# Fitting an antibody to the helical face of a CoA-binding protein

A helical surface that mixes charged and apolar side chains poses a chemical problem: a binder has to cover the apolar groups without taking water from charges that it cannot pair. The site studied here, on a CoA-binding domain-containing protein from the Parcubacteria group, set acidic and basic residues beside proline, leucine and tyrosine. All structures and effects on binding described below were computed, and none was measured.

Target sequence: MTKTAAIIGASADRSKFGNKAVRAFRLAGYEVYPVNLHEQFIEGLKAYKSLNEIPGTVDVASVYVRSDVGLTIAPQIIDKGVKEVFLNPGTASEPLLTYLEERGVRVRQECSITAQGFRPVDFT

Starting antibody Fv: VH: QVQLVQSGAEVKKPGASVKVSCKAFGYTFSYHFTHWVRQAPGQGLEWVGWIRPLLGWTNYAQKFQGRVTMTRDTSISTAYMELSRLRSDDTAVYYCARAGRGHPGLAIWGQGTMVTVSS VL: DIQMTQSPSSVSASVGDRVTIACRASESISDQLNWYQQRPGKAPQLLIYAASNLQSGVPSRFSGSGSGTDFTLTINSLQPEDFATYYCQQAYRDRWTFGGGTKLEIK

Predicted structure:
Amino acid sequence: MTKTAAIIGASADRSKFGNKAVRAFRLAGYEVYPVNLHEQFIEGLKAYKSLNEIPGTVDVASVYVRSDVGLTIAPQIIDKGVKEVFLNPGTASEPLLTYLEERGVRVRQECSITAQGFRPVDFT
Amino acid sequence: QVQLVQSGAEVKKPGASVKVSCKAFGYTFSYHFTHWVRQAPGQGLEWVGWIRPLLGWTNYAQKFQGRVTMTRDTSISTAYMELSRLRSDDTAVYYCARAGRGHPGLAIWGQGTMVTVSS
Amino acid sequence: DIQMTQSPSSVSASVGDRVTIACRASESISDQLNWYQQRPGKAPQLLIYAASNLQSGVPSRFSGSGSGTDFTLTINSLQPEDFATYYCQQAYRDRWTFGGGTKLEIK
Repeated sequence: MTKTAAIIGASADRSKFGNKAVRAFRLAGYEVYPVNLHEQFIEGLKAYKSLNEIPGTVDVASVYVRSDVGLTIAPQIIDKGVKEVFLNPGTASEPLLTYLEERGVRVRQECSITAQGFRPVDFT
Repeated sequence: QVQLVQSGAEVKKPGASVKVSCKAFGYTFSYHFTHWVRQAPGQGLEWVGWIRPLLGWTNYAQKFQGRVTMTRDTSISTAYMELSRLRSDDTAVYYCARAGRGHPGLAIWGQGTMVTVSS
Repeated sequence: DIQMTQSPSSVSASVGDRVTIACRASESISDQLNWYQQRPGKAPQLLIYAASNLQSGVPSRFSGSGSGTDFTLTINSLQPEDFATYYCQQAYRDRWTFGGGTKLEIK
């Protein structure tokens, strides 16, 4: 079964980590769902306005939004049944971390691109 | 030191309500779920529900829907559980509990509050 | 709600024995299963979280295994303080449930 990944705060701007993450997870073999409020497509993939709009399951979420925004999205992460979340550098906070962890989500506070075996600098 | 301290034992008549308190020490009360678990004499553990104090979000076991209300006062780091329309089979020790660091397992428990419902 | 079935309901054993306790979920709960020990008159104490992770301060003679629907708690080389009641509990769904308990008694 192909694993699925949502990139929360995905970007159409190729210089941003939210874009590099879309490309990195795709190279890692995930079925990737970019999440962005404004874009219809990111790297040729349909972008979704929310986790709830994504068809099927989401195995992993990678977060590239500020913690206050992440807190508003966290209930959707739970409702979607996401079991693993990357809180990339600058996105974590104690209330967000404890919410997710106490709801049984495995939280990784690290760069999700390097966790997939890539270096961000390799994505132009 | 992380600790949960509960209110004292209660004796109630059928049809009454009871409100049990759980005061938190040693951690940021608002950020952590407070769970309630009860145990009737000689019986097993039964999950009642949780409250997350930050915004007052609650979730209750189906059995208690409509009879239980969980609240909090963040200014004094205290969670409350109120059970209404008491029956004799609500006689139990009521515990509050909190998850351990980094997981949902309930690592921190209050001392328990005995609630006795008798006519 | 997800039903949790423990077996056996009680077990008699001697100090030094190896004991296993089973817990079955009515549907898959992944690894979201916790084990608790409760001594008479005391609040429960967490032993194992997420099926196999030992809680801080719990002796290494305790171990957990399983995923999906079938889980096991193992106690190697029973000690006098291990005679207690053991509960499994699923944390997978919003509405948590406990197993019925297994009472471990001195033979």

Numbering ran sequentially along each chain, without an antibody scheme. Binder residues are marked VH or VL, and unmarked residues belong to the target. Each mutant was made from, and compared with, the best design so far, called the baseline.

## The heavy-chain aromatics around target Tyr99

The first mutant combined VH F33V and VH G102R. In CDR-H1, VH Phe33 lay against target Tyr99, Glu102 and Arg103, its backbone hydrogen-bonded to Glu102, while VH Gly102 in CDR-H3 grazed Glu101. The mutant scored far below the starting design. It could not be placed reliably on the target, perhaps because valine was too small to replace the ring, although the added arginine may also have interfered.

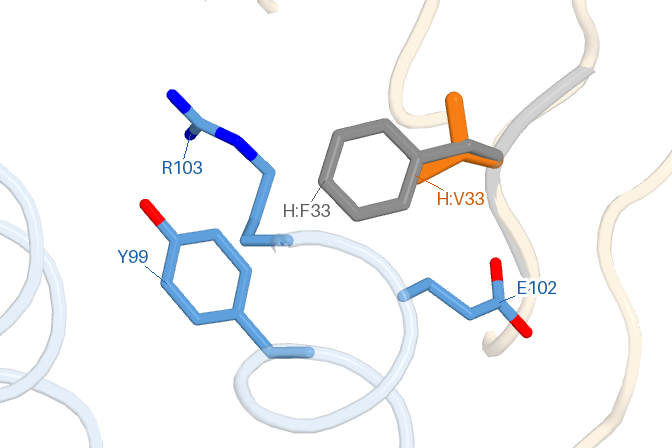
VH F33V overlaid on the baseline pose, with the old side chain gray, the new one orange, and target Tyr99, Glu102 and Arg103 blue. Only one of the repeated predictions is pictured each time, with dashes for its possible hydrogen bonds; the text counts only contacts that most of the models share.

VH W57L replaced a CDR-H2 tryptophan that covered target Pro75 and Tyr99, and VH G102A added a methyl group near Glu101. The calculation strongly disfavored the pair and gave no dependable complex. Lost ring surface and reduced loop flexibility were both plausible causes.

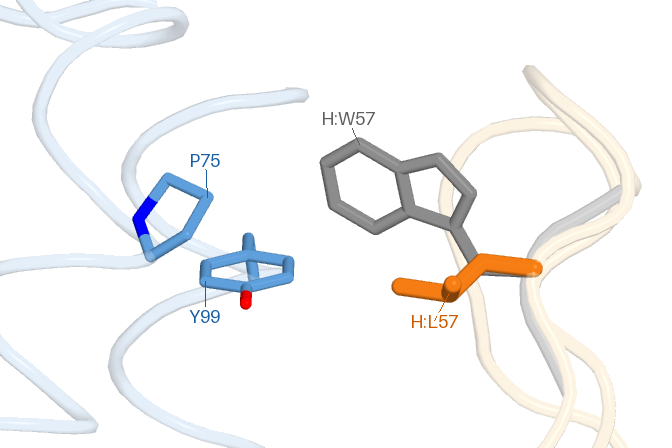
VH W57L overlaid on the baseline pose beside target Pro75 and Tyr99.

## The CDR3 loops and the end of the target helix

In CDR-L3, VL Y92T and VL D94R changed a tyrosine resting on target Lys83 and an aspartate salt-bridged to Arg103. This mutant ranked much lower, and its position was uncertain. Putting a positive charge opposite Arg103 probably introduced repulsion, though the missing tyrosine could also have mattered.

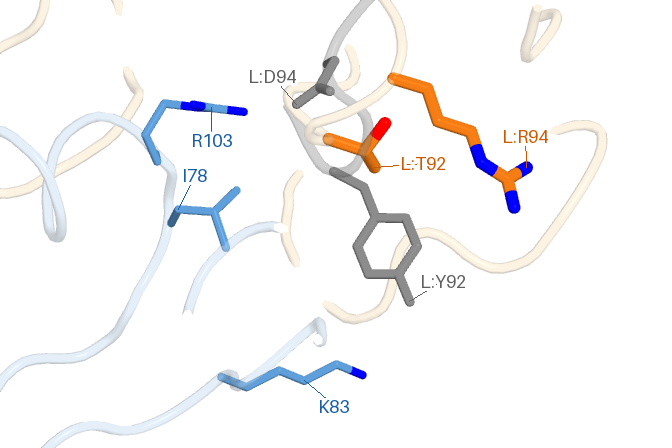
VL D94R and Y92T overlaid on the baseline pose, with target Ile78, Lys83 and Arg103.

VH H103Y in CDR-H3 and VL Q32M in CDR-L1 altered two glancing contacts, the histidine's with target Glu101 and Glu102 and the glutamine's with Gly104. The result fell far below the baseline, with no trustworthy binding geometry. Such faint contacts did not explain so large a loss.

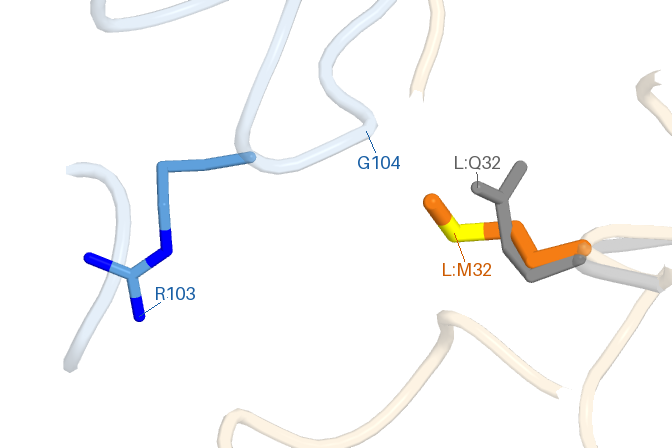
VL Q32M overlaid on the baseline pose near target Arg103 and Gly104.

## The CDR1 loops and their neighbors

VH S30T changed a CDR-H1 serine with no persistent target contact, while VH F33R replaced the ring that met target Tyr99, Glu102 and Arg103. Together they were heavily disfavored, and no clear complex emerged. An arginine might have paired with Glu102, but it presumably packed poorly and brought a like charge toward Arg103.

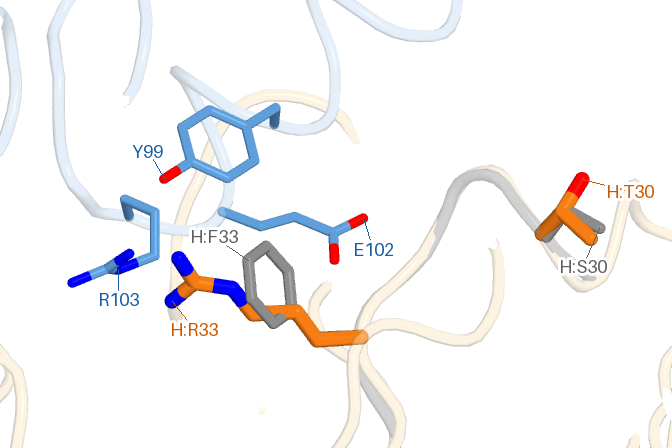
VH F33R and S30T overlaid on the baseline pose against target Tyr99, Glu102 and Arg103.

VL S30D in CDR-L1 and VL R93L in CDR-L3 changed two residues that had no steady hold on the target. The mutant scored above the starting design and became the baseline, carrying both substitutions forward. VL Asp30 formed a salt bridge with Lys83 in a target loop, whereas VL Leu93 still made no lasting contact. The new charge pair offered a likely explanation, but removing an arginine from a loop facing basic residues may have helped too.

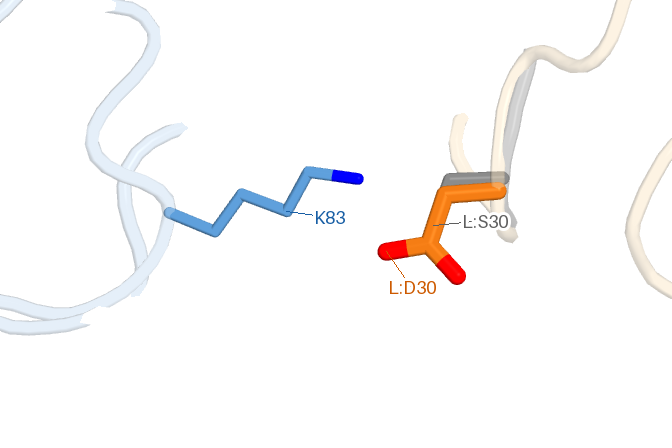
VL S30D beside target Lys83.

VH F33R was then paired with VH R52Q. The phenylalanine touched target Tyr99, Glu102 and Arg103, and VH Arg52 in CDR-H2 lay along Tyr99 and hydrogen-bonded to the Pro95 backbone. This combination ranked far lower and could not be positioned with confidence. Disturbing two partners of Tyr99 at once may have undone the packing around it.

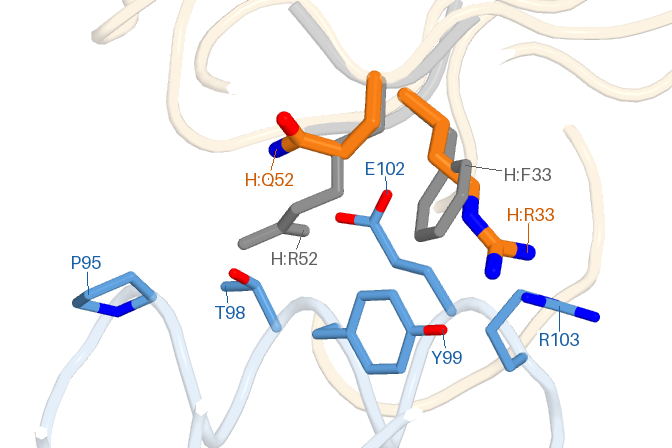
VH F33R and R52Q overlaid on the baseline pose, with target Pro95, Thr98, Tyr99, Glu102 and Arg103.

Another mutant joined VH F33R to VH H32Y, replacing both that phenylalanine and a histidine that lay against target Thr98 and Glu102 and hydrogen-bonded to the glutamate. It scored far below the baseline, without a credible complex. Both original residues had bonded to Glu102, so their fit around its carboxylate was probably disrupted.

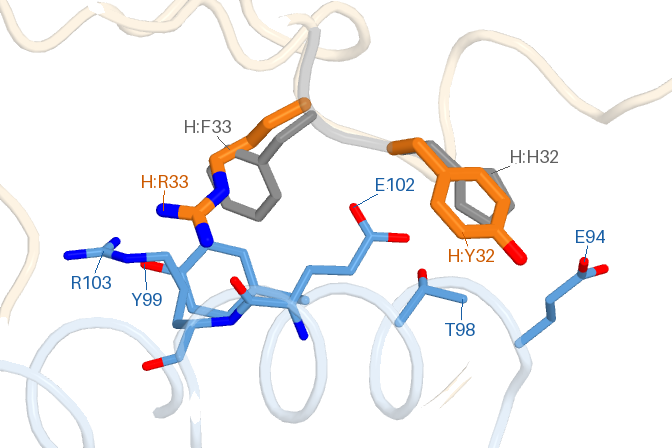
VH F33R and H32Y overlaid on the baseline pose, with target Glu94, Thr98, Tyr99, Glu102 and Arg103.

## The surroundings of target Glu102 and Arg103

VH W50D and VL W96N exchanged two tryptophans for small polar residues. The first, in CDR-H2, rested against target Arg103, and the second, in CDR-L3, brushed Glu102. The mutant ranked lower. VH Asp50 made a salt bridge with Arg103, but VL Asn96 had no stable contact and VH Pro104 lost its packing against Glu102. The charge pair apparently did not repay the loss of two large rings.

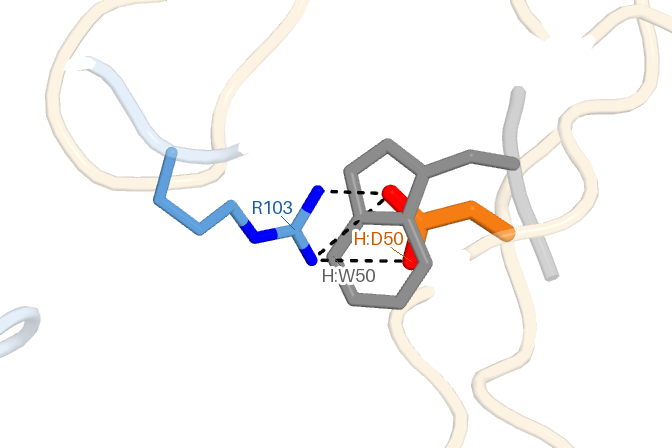
VH W50D beside target Arg103.

VH H32Y, at the histidine touching target Thr98 and Glu102, came next with VH P104S, at a CDR-H3 proline touching Glu102 and Gly104. The calculation sharply disfavored them and left the arrangement unresolved. Tyrosine may have been too long to reproduce the histidine's hydrogen bond, and serine may have loosened the loop.

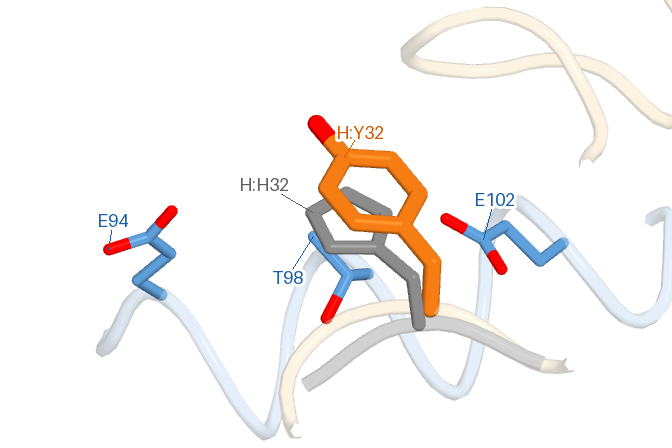
VH H32Y overlaid on the baseline pose near target Glu94, Thr98 and Glu102.

## The surface around target Pro95 and Thr98

VH R52W replaced the arginine that contacted target Tyr99 and the Pro95 backbone, while VL Q55E altered a CDR-L2 residue with no regular target contact. The mutant ranked far higher, and both substitutions entered the baseline. VH Trp52 gave up the hydrogen bond but spanned Leu71, Pro95 and Tyr99. VH Leu54 also settled against Pro95, although VH Pro104 ceased to pack against Glu102. Since VL Glu55 found no consistent partner, the fit of a broad indole to this apolar patch was the likelier cause, though it was not tested alone.

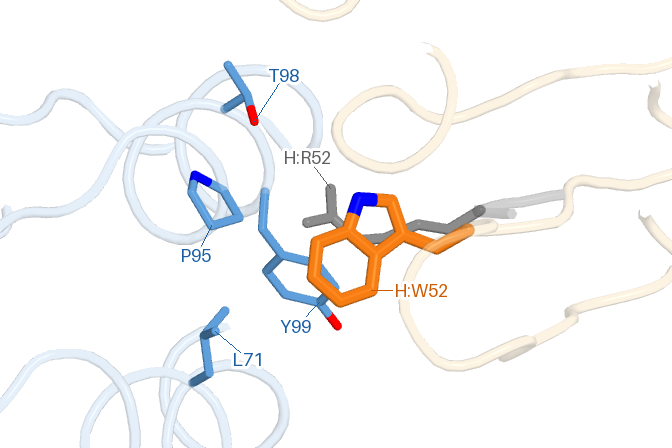
VH R52W among target Leu71, Pro95, Thr98 and Tyr99.

VH H32W and VH L54Y enlarged the histidine at target Thr98 and Glu102 and the CDR-H2 leucine at Pro95. They scored far below the new baseline. VH Tyr54 still touched Pro95 and VH Pro104 regained Glu102, but VH Trp32 kept only Thr98. Losing the histidine's packing and hydrogen bond with Glu102 probably contributed.

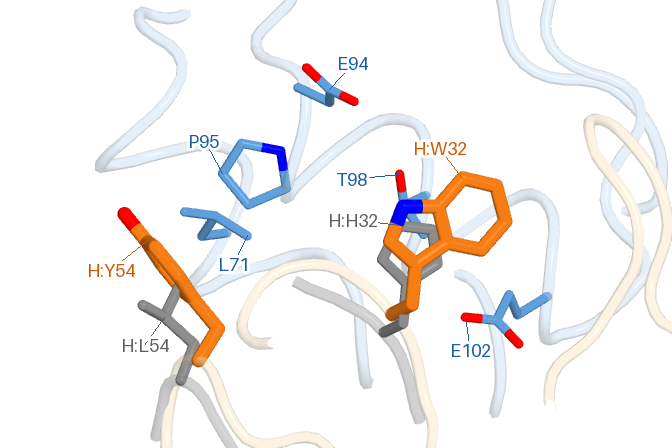
VH H32W and L54Y with target Leu71, Glu94, Pro95, Thr98 and Glu102.

VH Y31F was combined with VH W50P. VH Tyr31 in CDR-H1 covered target Glu94 and Pro95 and hydrogen-bonded through its backbone to Thr98, while VH Trp50 met Arg103. The pair was strongly disfavored. VH Phe31 kept the packing without the hydrogen bond, and VH Pro50 made no sustained contact. Removing a hydroxyl would not directly break a backbone bond, so the proline may have shifted the wider fit.

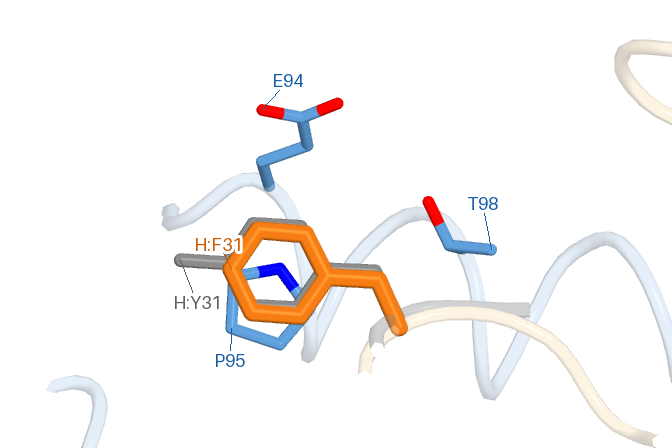
VH Y31F beside target Glu94, Pro95 and Thr98.

VH Y31W and VH A99R added bulk at the tyrosine facing target Glu94, Pro95 and Thr98 and at a CDR-H3 alanine against Glu102. This mutant ranked much lower and yielded no reliable placement. Crowding was a reasonable inference, particularly where arginine had to occupy the space of a methyl group.

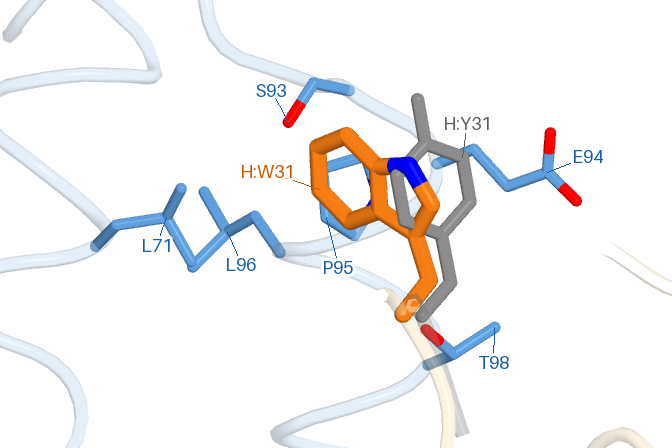
VH Y31W overlaid on the baseline pose, with target Leu71, Glu94, Pro95 and Thr98 among its neighbors.

VH H32R and VH W52Q replaced the histidine bonded to target Glu102 and the tryptophan spanning Leu71, Pro95 and Tyr99. The calculation placed the mutant far below the baseline. VH Arg32 retained the packing against Thr98 and Glu102 and formed a salt bridge with the latter, but VH Gln52 reached only Tyr99. Lost apolar coverage seemed to outweigh any benefit of the bridge.

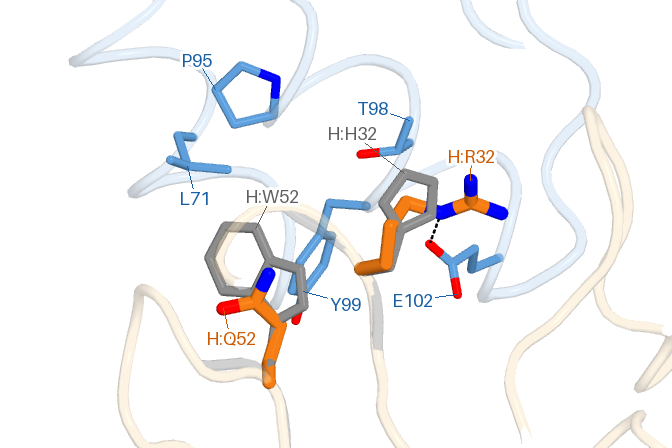
VH H32R and W52Q with target Leu71, Pro95, Thr98, Tyr99 and Glu102.

VH Y31P changed the tyrosine at target Glu94, Pro95 and Thr98, and VL L93F a leucine that now skimmed Arg103. The mutant scored below the baseline. VH Pro31 packed against all three of the tyrosine's partners but lacked the hydrogen bond to Thr98, and VL Phe93 held no steady contact. At Lys83, VL Tyr92 gained packing while VL Asp30 lost its salt bridge. Either missing polar interaction could have accounted for the decline.

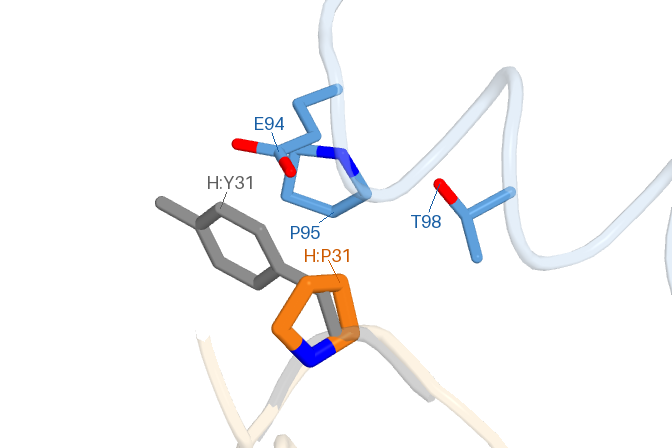
VH Y31P beside target Glu94, Pro95 and Thr98.

## The interface as a whole

The best design carried VH R52W with VL S30D, Q55E and R93L. It ranked far above the starting antibody, and its interface was predicted with confidence.

Final sequence: VH: QVQLVQSGAEVKKPGASVKVSCKAFGYTFSYHFTHWVRQAPGQGLEWVGWIWPLLGWTNYAQKFQGRVTMTRDTSISTAYMELSRLRSDDTAVYYCARAGRGHPGLAIWGQGTMVTVSS VL: DIQMTQSPSSVSASVGDRVTIACRASESIDDQLNWYQQRPGKAPQLLIYAASNLESGVPSRFSGSGSGTDFTLTINSLQPEDFATYYCQQAYLDRWTFGGGTKLEIK

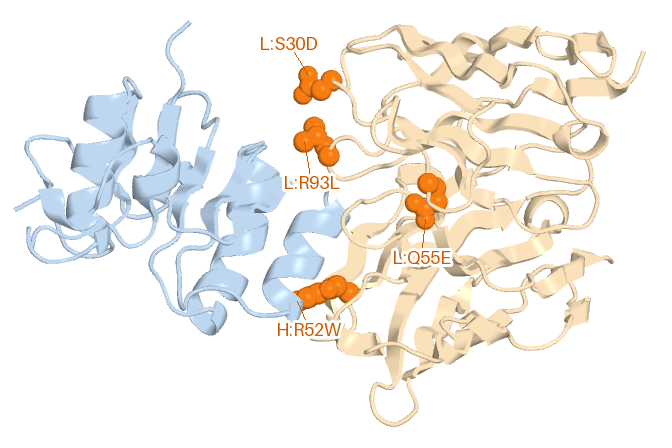
The final complex, with the target pale blue, the binder pale orange and the side chains that differ from the start as orange spheres.

The predictions favored broad apolar coverage of target Leu71, Pro75, Pro95 and Tyr99, supplied by VH Trp52, VH Leu54 and VH Trp57. Along the helix, they favored tyrosine at VH position 31, histidine at 32 and phenylalanine at 33, which combined ring packing with hydrogen bonds to Thr98 and Glu102. Compact VH Ala99 and VH Pro104 fitted near the helix end, and aromatic VH Trp50 lay against Arg103. The target's basic residues were best met by carboxylates, VL Asp30 for Lys83 and VL Asp94 for Arg103, even though the latter aspartate sat near the like charge of target Asp79.

The calculations argued against shrinking the heavy-chain aromatics, enlarging VH His32 or VH Ala99, placing arginine opposite target Arg103, and trading ring packing for a salt bridge. Because every mutant carried two substitutions, these preferences at single positions remained inferences. The pattern they favored was to preserve the CDR-H1 hydrogen bonds, extend aromatic coverage of the apolar patch, and add complementary charge at positions not already engaged in packing.